Nanobody mutations against diphthamide biosynthesis protein 3

The target is eukaryotic diphthamide biosynthesis protein 3: MGLSYYDEIELEDMEFDEAKQVFHYPCPCGDRFEITPAQLRDEEDIARCPSCTLIIRIIYDPLDLE

The starting nanobody, numbered sequentially along its chain, is: QVQLQESGGGLVQAGGSLRLSCTTSGRTSSIRVVSWFRQAPGEEREFVGAINLSGDRTYYADSVKGRFTISRDNAKNTFYLQMNSLKTEDTAVYYCAAWVRDYEDGKVVWELYWGQGTQVTVSS

Predicted starting complex, target first:
Amino acid sequence: MGLSYYDEIELEDMEFDEAKQVFHYPCPCGDRFEITPAQLRDEEDIARCPSCTLIIRIIYDPLDLE
Amino acid sequence: QVQLQESGGGLVQAGGSLRLSCTTSGRTSSIRVVSWFRQAPGEEREFVGAINLSGDRTYYADSVKGRFTISRDNAKNTFYLQMNSLKTEDTAVYYCAAWVRDYEDGKVVWELYWGQGTQVTVSS
């Protein structure tokens, strides 16, 4: 049993902030989950919310990051 | 555009129950994350609970866990906040909020919409 996720979502459902190079997804707390392309290339698939302890798992194809 | 309308607020005695409704209209198929918030006078708006797109995951603030339940009825474009074992500290204006997925130039953008709020008053 791994981490307890709020949700599992597809990477294509995330909004990409090109200036900060970060993917965002709405957090129920009112903030946004964050994960970067660099984190995903490093095989991290957990996006974290900066304001709360919720996490989501990101479903993605590593080839889409190239 | 998406519109949210809360209803079901009112006066209830401590220990009682109340069910709030949030009816959505407009581009409702684009609604992906739905949350309930509340705001007491002089306080910041605080998270109450949320339900994910599929409806199989809910999450609640510690202060309401075990007392509040969120559900949705997709056929009616409505989601509910069932509040049980109400306490005077639950007194607040309750808001539903929806994160809506849209696209700009083929890229996903997320927009937040709020309802007008419904007053819940819990008397001792």
């Amino acid at each position: 049993m791994g981490l307890s996720y709020y949700d599992e979502i597809e990477l294509e459902d995330m909004e990409f902030d090109e200036a900060k190079q970060v993917f965002h997804y709405p957090c129920p707390c009112g903030d946004r989950f964050e994960i970067t392309p660099a984190q995903l290339r490093d095989e991290e698939d957990i996006a974290r919310c900066p304001s709360c302890t919720l996490i989501i798992r990101i479903i993605y194809d590593p080839l889409d990051l190239e | 555009q998406v519109q949210l309308q809360e209803s079901g607020g009112g006066l209830v005695q401590a220990g009682g129950s109340l069910r709030l409704s949030c009816t959505t209209s407009g581009r409702t198929s684009s609604i992906r994350v739905v949350s309930w918030f509340r705001q007491a006078p002089g306080e910041e708006r605080e998270f109450v609970g949320a339900i994910n797109l599929s409806g199989d995951r809910t999450y609640y603030a510690d202060s309401v866990k075990g007392r509040f339940t969120i559900s949705r009825d997709n056929a009616k474009n409505t989601f509910y906040l069932q509040m049980n074992s109400l306490k005077t500290e639950d007194t607040a204006v309750y808001y539903c909020a929806a994160w809506v997925r849209d696209y700009e130039d083929g890229k996903v953008v997320w927009e937040l919409y709020w309802g007008q709020g419904t007053q819940v008053t819990v008397s001792s």

Every structure and change in binding described here is predicted rather than measured.

1. Problem: The starting binder is our reference, and its Val109 rests against target Glu15. Is mutating valine 109 to asparagine harmful or helpful? Solution: Harmful, the prediction says. Asn109 hardly reaches Glu15, and neighbouring binder Trp110 loses its backbone hydrogen bonds to target Glu15 and Arg32. Asparagine may unsettle this stretch of the CDR3 loop.

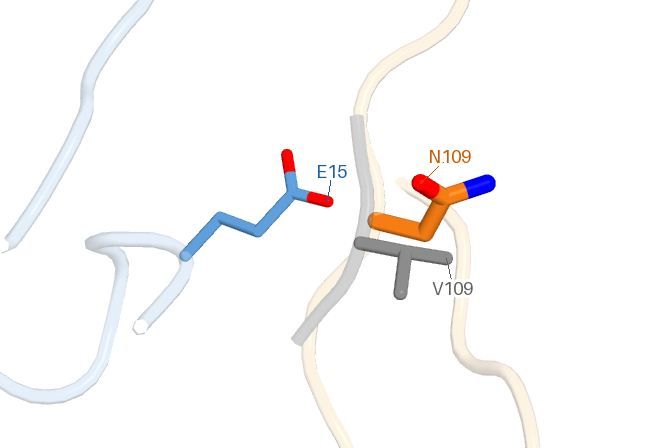
Valine 109 to asparagine beside target Glu15, with the old side chain gray, the new one orange and the target blue. Here and below, any dashes link polar atoms that lie close in one sampled model; the text follows the consensus of the predictions, so the two can differ.

2. Problem: Ser35 in CDR1 hydrogen-bonds to the backbone of target Pro28. In which direction does serine 35 to phenylalanine push binding? Solution: Downward, as modelled. The ring touches Pro28 but cannot make that bond, and binder Phe37 loses contact with target Cys29. The site probably suits something small and polar.

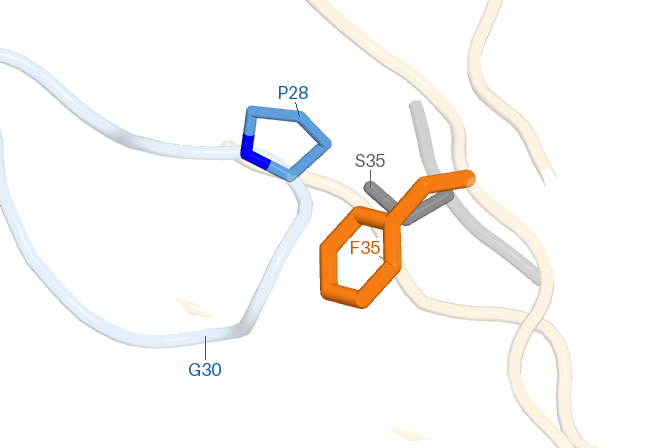
Serine 35 to phenylalanine, with target Pro28 and Gly30.

3. Problem: Ala50 in CDR2 lies against target Pro28. Does alanine 50 to tyrosine make a weaker binder? Solution: No, predicted binding is about unchanged. Tyr50 keeps Pro28 and adds target Tyr6, while binder Tyr59 loses target Leu54, so gains and losses may cancel. The reference stays.

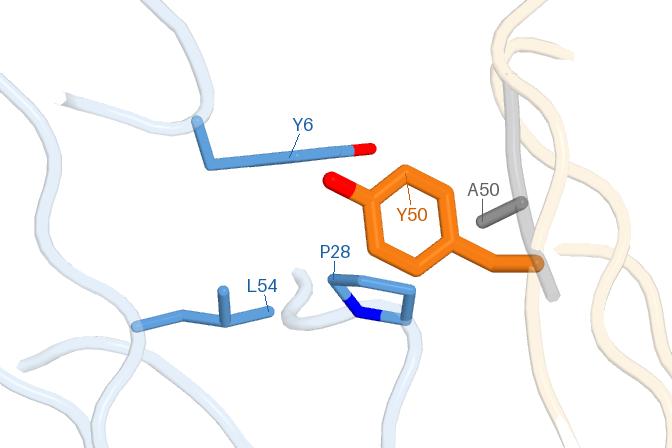
Alanine 50 to tyrosine, with target Tyr6, Pro28 and Leu54.

4. Problem: Take that same contact with target Pro28. Before we order alanine 50 to aspartate, does it hurt binding? Solution: Yes, computed binding suffers. Asp50 hydrogen-bonds to target Tyr6 but leaves Pro28, and binder Ser35 and Arg57 lose their bonds to the target backbone. A charge seems less welcome beside the proline ring than a methyl or aromatic group.

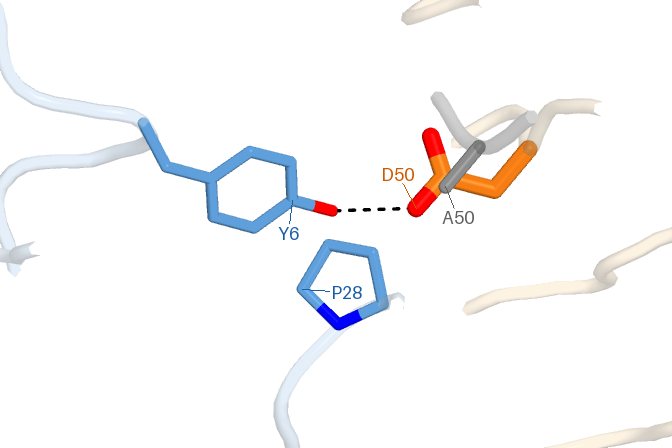
Alanine 50 to aspartate, with target Tyr6 and Pro28.

5. Problem: Val108 in CDR3 nestles against target Asp13 and Met14. How would you describe the impact of valine 108 to histidine? Solution: Strongly negative, by prediction. The mutant cannot be placed reliably on the target, so its contacts are unknown. Perhaps the larger, polar ring does not fit.

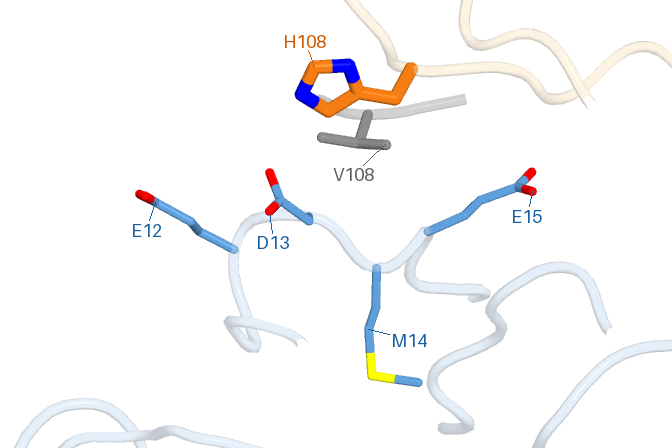
Valine 108 to histidine, with target Glu12 through Glu15.

6. Problem: Trp110 in CDR3 lies against target Tyr25 and Pro26, hydrogen-bonds to the backbone of target Asp13, and bonds through its own backbone to target Glu15 and Arg32. Is tryptophan 110 to arginine harmful or helpful? Solution: Very harmful, in the model. No trustworthy complex emerges. A flexible, charged chain presumably cannot replace a broad ring that both packs and donates a hydrogen bond.

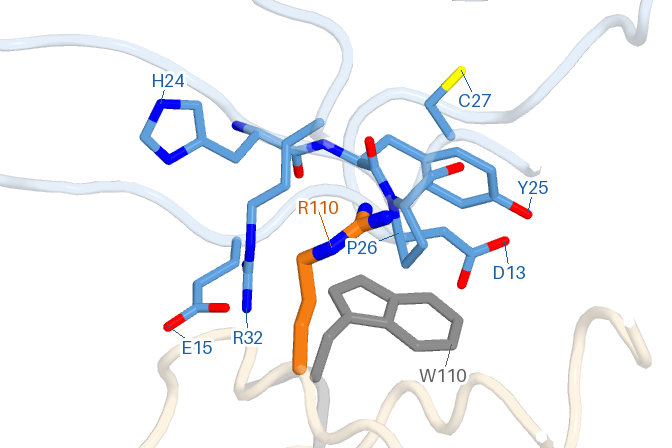
Tryptophan 110 to arginine, laid onto the reference pose, with target residues including Asp13, Tyr25 and Pro26.

7. Problem: Val33 in CDR1 only grazes target Tyr6, Tyr25 and Pro26. Which way does valine 33 to threonine push binding? Solution: Predicted binding stays put, and so does the reference. Thr33 meets target Pro28, but a swap between similar shapes probably changes little here.

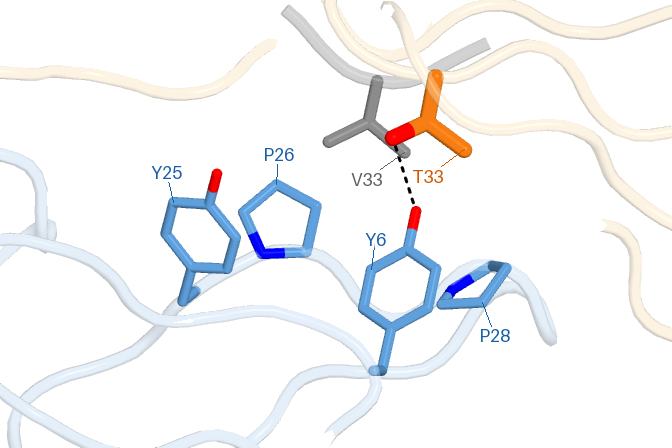
Valine 33 to threonine, with target Tyr6, Tyr25, Pro26 and Pro28.

8. Problem: Return to binder Val108, against target Asp13 and Met14. Does valine 108 to arginine weaken the binder? Solution: Yes, it is predicted to be weaker. Arg108 forms a salt bridge with Asp13 and a hydrogen bond to the backbone of target Glu12, but loses Met14. The polar gains apparently do not repay the lost nonpolar fit.

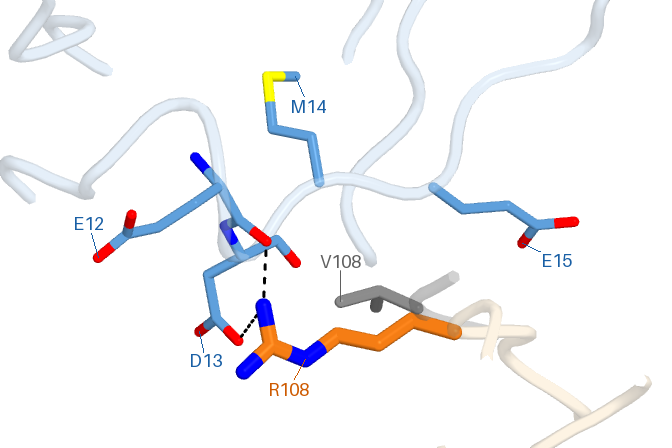
Valine 108 to arginine, with target Glu12 through Glu15.

9. Problem: Tyr59 in CDR2 leans on target Tyr6 and Leu54. Before tyrosine 59 to phenylalanine goes on the order sheet, does it hurt binding? Solution: No, it is predicted to help, and this mutant becomes the reference. Phe59 keeps both contacts and adds target Tyr5. Binder Asn52 gains a hydrogen bond to the Tyr6 backbone, although binder Trp110 loses its bond to target Arg32. This patch may prefer a side chain without the polar hydroxyl.

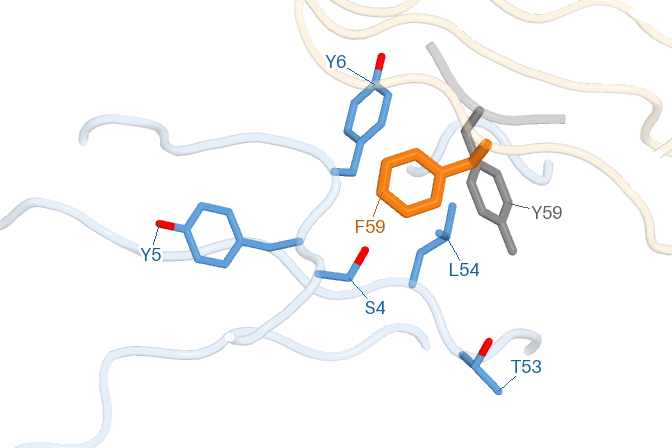
Tyrosine 59 to phenylalanine, with target residues including Tyr5, Tyr6 and Leu54.

10. Problem: Binder Val108 still touches target Asp13 and Met14. What impact would you expect from valine 108 to proline? Solution: A negative one, as computed. Pro108 holds only Asp13. Like arginine, it gives up Met14, which suggests that this contact matters, though proline also constrains the backbone.

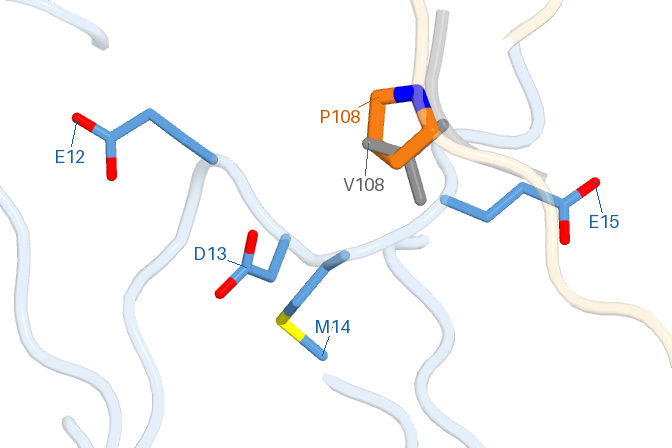
Valine 108 to proline, with target Glu12 through Glu15.

11. Problem: The binder's own Arg32, in CDR1, brushes target Tyr6 and Tyr25. Is arginine 32 to tyrosine harmful or helpful? Solution: Neither, by prediction, so the reference stands. Tyr32 hydrogen-bonds to target Tyr6 and settles against target Tyr25 and Pro26, but binder Val33 and Ser35 lose packing. Contacts seem to be merely redistributed.

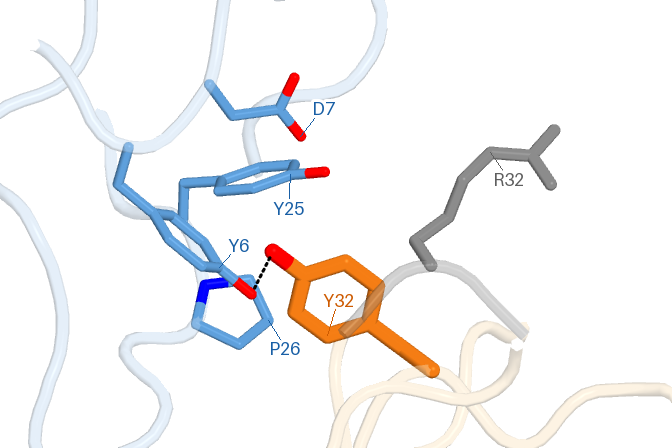
Binder arginine 32 to tyrosine, with target Tyr6, Asp7, Tyr25 and Pro26.

12. Problem: Ile51 in CDR2 hydrogen-bonds through its backbone to target Tyr6. In which direction does isoleucine 51 to methionine move binding? Solution: Neither way in the model, and the mutation is not kept. The bond survives, plausibly because it needs no particular side chain. Binder Phe59 loses target Tyr5 at no evident cost.

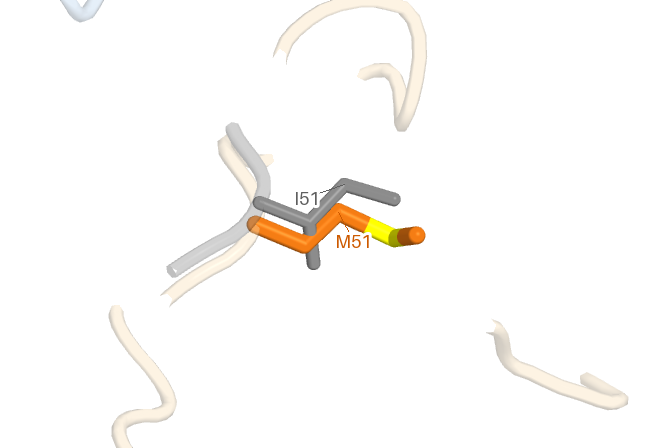
Isoleucine 51 to methionine, with no target residue near enough to draw.

13. Problem: Gly55 in CDR2 has no lasting contact with the target. Does glycine 55 to lysine make a weaker binder? Solution: No, a stronger one is predicted, and it becomes the reference, carrying Phe59 along. Lys55 lies against target Asp7 and forms a salt bridge with it. Binder Asn52 gains hydrogen bonds to target Tyr6 and Asp7, and binder Arg57 gains one to the Tyr6 backbone, though CDR1 loses some packing. The charge pair probably steadies CDR2 on this segment.

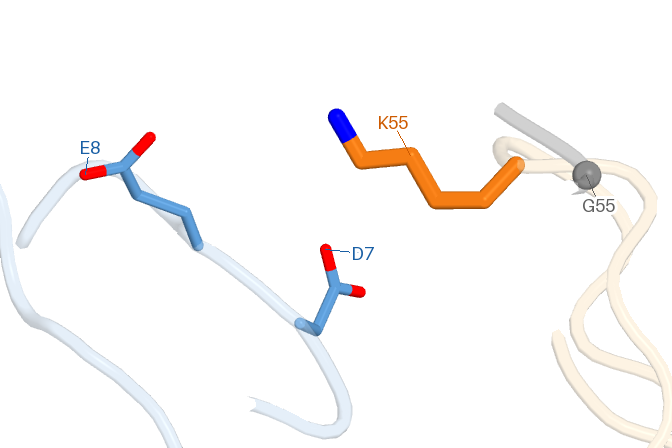
Glycine 55 to lysine, with target Asp7 and Glu8.

14. Problem: Binder Val109 rests on target Glu15 in this reference too. Before we order valine 109 to asparagine in this background, does it hurt? Solution: Yes, modelled binding suffers again. Asn109 scarcely meets Glu15, and this time binder Lys107 loses its salt bridge to target Glu18. In both backgrounds asparagine seems to disturb its neighbours.

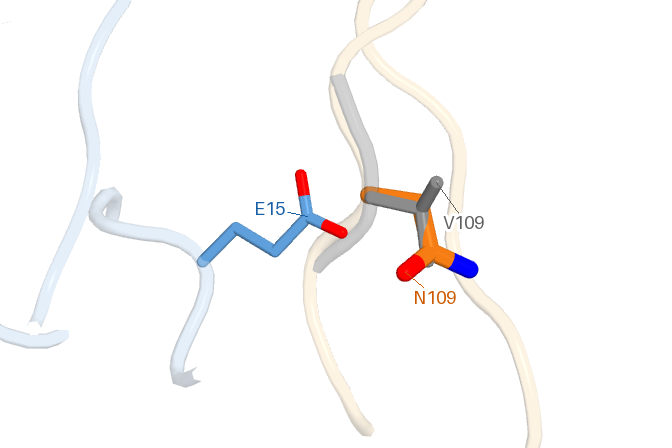
Valine 109 to asparagine, with target Glu15.

15. Problem: Binder Phe59 now sits against target Tyr6 alone. How would you describe the impact of phenylalanine 59 to methionine? Solution: Negligible, as predicted, so Phe59 stays. Met59 touches target Tyr6, Pro28 and Leu54. Nonpolar character appears to matter more here than an aromatic ring.

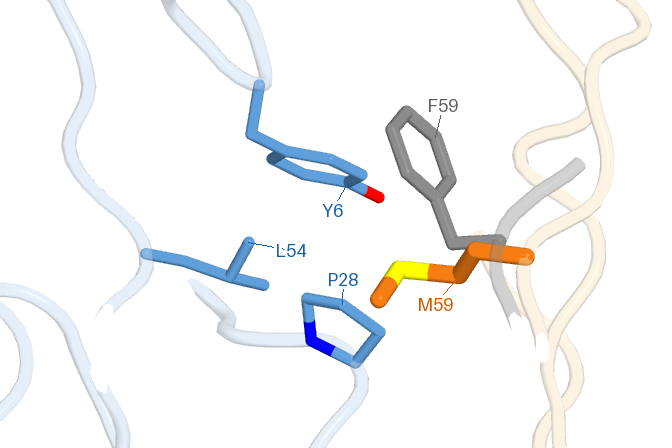
Phenylalanine 59 to methionine, with target Tyr6, Pro28 and Leu54.

16. Problem: Trp99 in CDR3 covers target Pro26, Gly30 and Arg32 and hydrogen-bonds to the backbone of target Cys27. Is tryptophan 99 to tyrosine harmful or helpful? Solution: Very harmful, according to the prediction. Tyr99 keeps Pro26 and the hydrogen bond and adds target Pro28, but loses Gly30 and Arg32. Binder Arg57 and Trp110 also lose hydrogen bonds. The smaller ring probably cannot span the same surface.

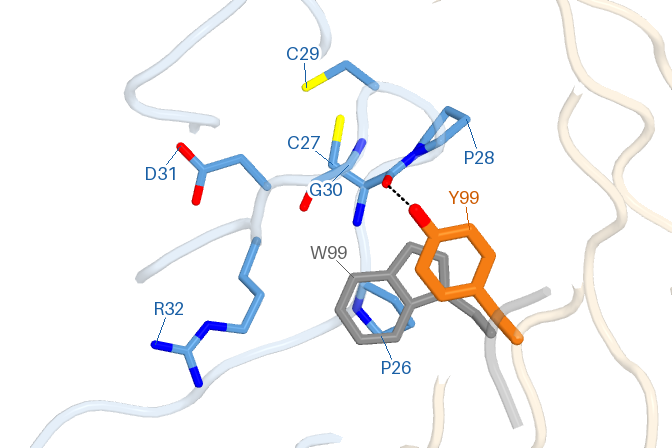
Tryptophan 99 to tyrosine, with target Pro26 through Arg32.

17. Problem: Consider binder Val109 against target Glu15 again. Which way does valine 109 to glycine push binding? Solution: Computed binding holds about level, and the reference is retained. Gly109 makes as little contact with Glu15 as asparagine does. Lost packing therefore cannot readily explain the asparagine penalty, which more likely comes from that side chain itself.

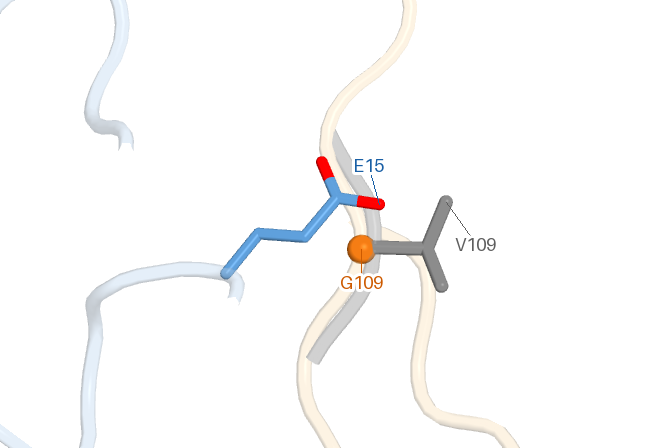
Valine 109 to glycine, with target Glu15.

The best design overall combines tyrosine 59 to phenylalanine with glycine 55 to lysine. Its interface is modelled with confidence, and it is predicted to bind far better than the start.

Its sequence is: QVQLQESGGGLVQAGGSLRLSCTTSGRTSSIRVVSWFRQAPGEEREFVGAINLSKDRTFYADSVKGRFTISRDNAKNTFYLQMNSLKTEDTAVYYCAAWVRDYEDGKVVWELYWGQGTQVTVSS

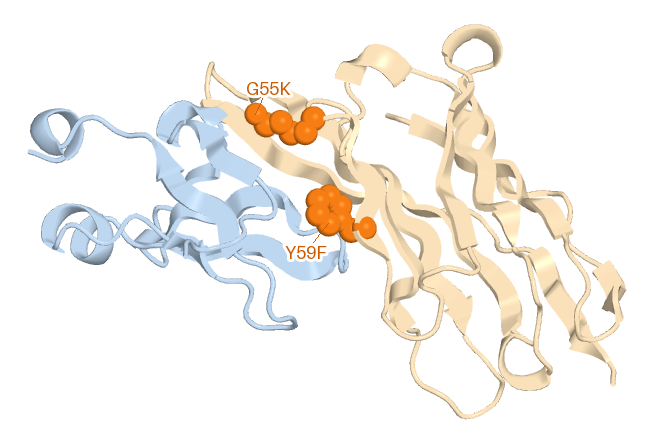
The final complex, with the target pale blue, the binder pale orange, and binder Lys55 and Phe59 as orange spheres.

What, then, does this target want? In CDR3, the predictions favor tryptophans at 99 and 110, spread over the target from Tyr25 to Arg32, and a compact valine at 108 against target Asp13 and Met14. In CDR2, they favor a nonpolar residue at 59 beside target Tyr6 and a lysine at 55 facing target Asp7. Binder Arg101 and Lys107 likewise pair with target Asp13 and Glu18, though neither is tested by mutation. In CDR1, a small hydrogen-bond donor at 35 appears to suit the backbone of target Pro28.

Binder positions 32, 33 and 51 tolerate the mutations tried, as do 50 with tyrosine and 109 with glycine. The predictions argue against replacing either tryptophan, and against phenylalanine at 35, aspartate at 50, asparagine at 109, and histidine, arginine or proline at 108. They favor a new salt bridge where it fills an unused position, but not where it displaces a snug nonpolar contact.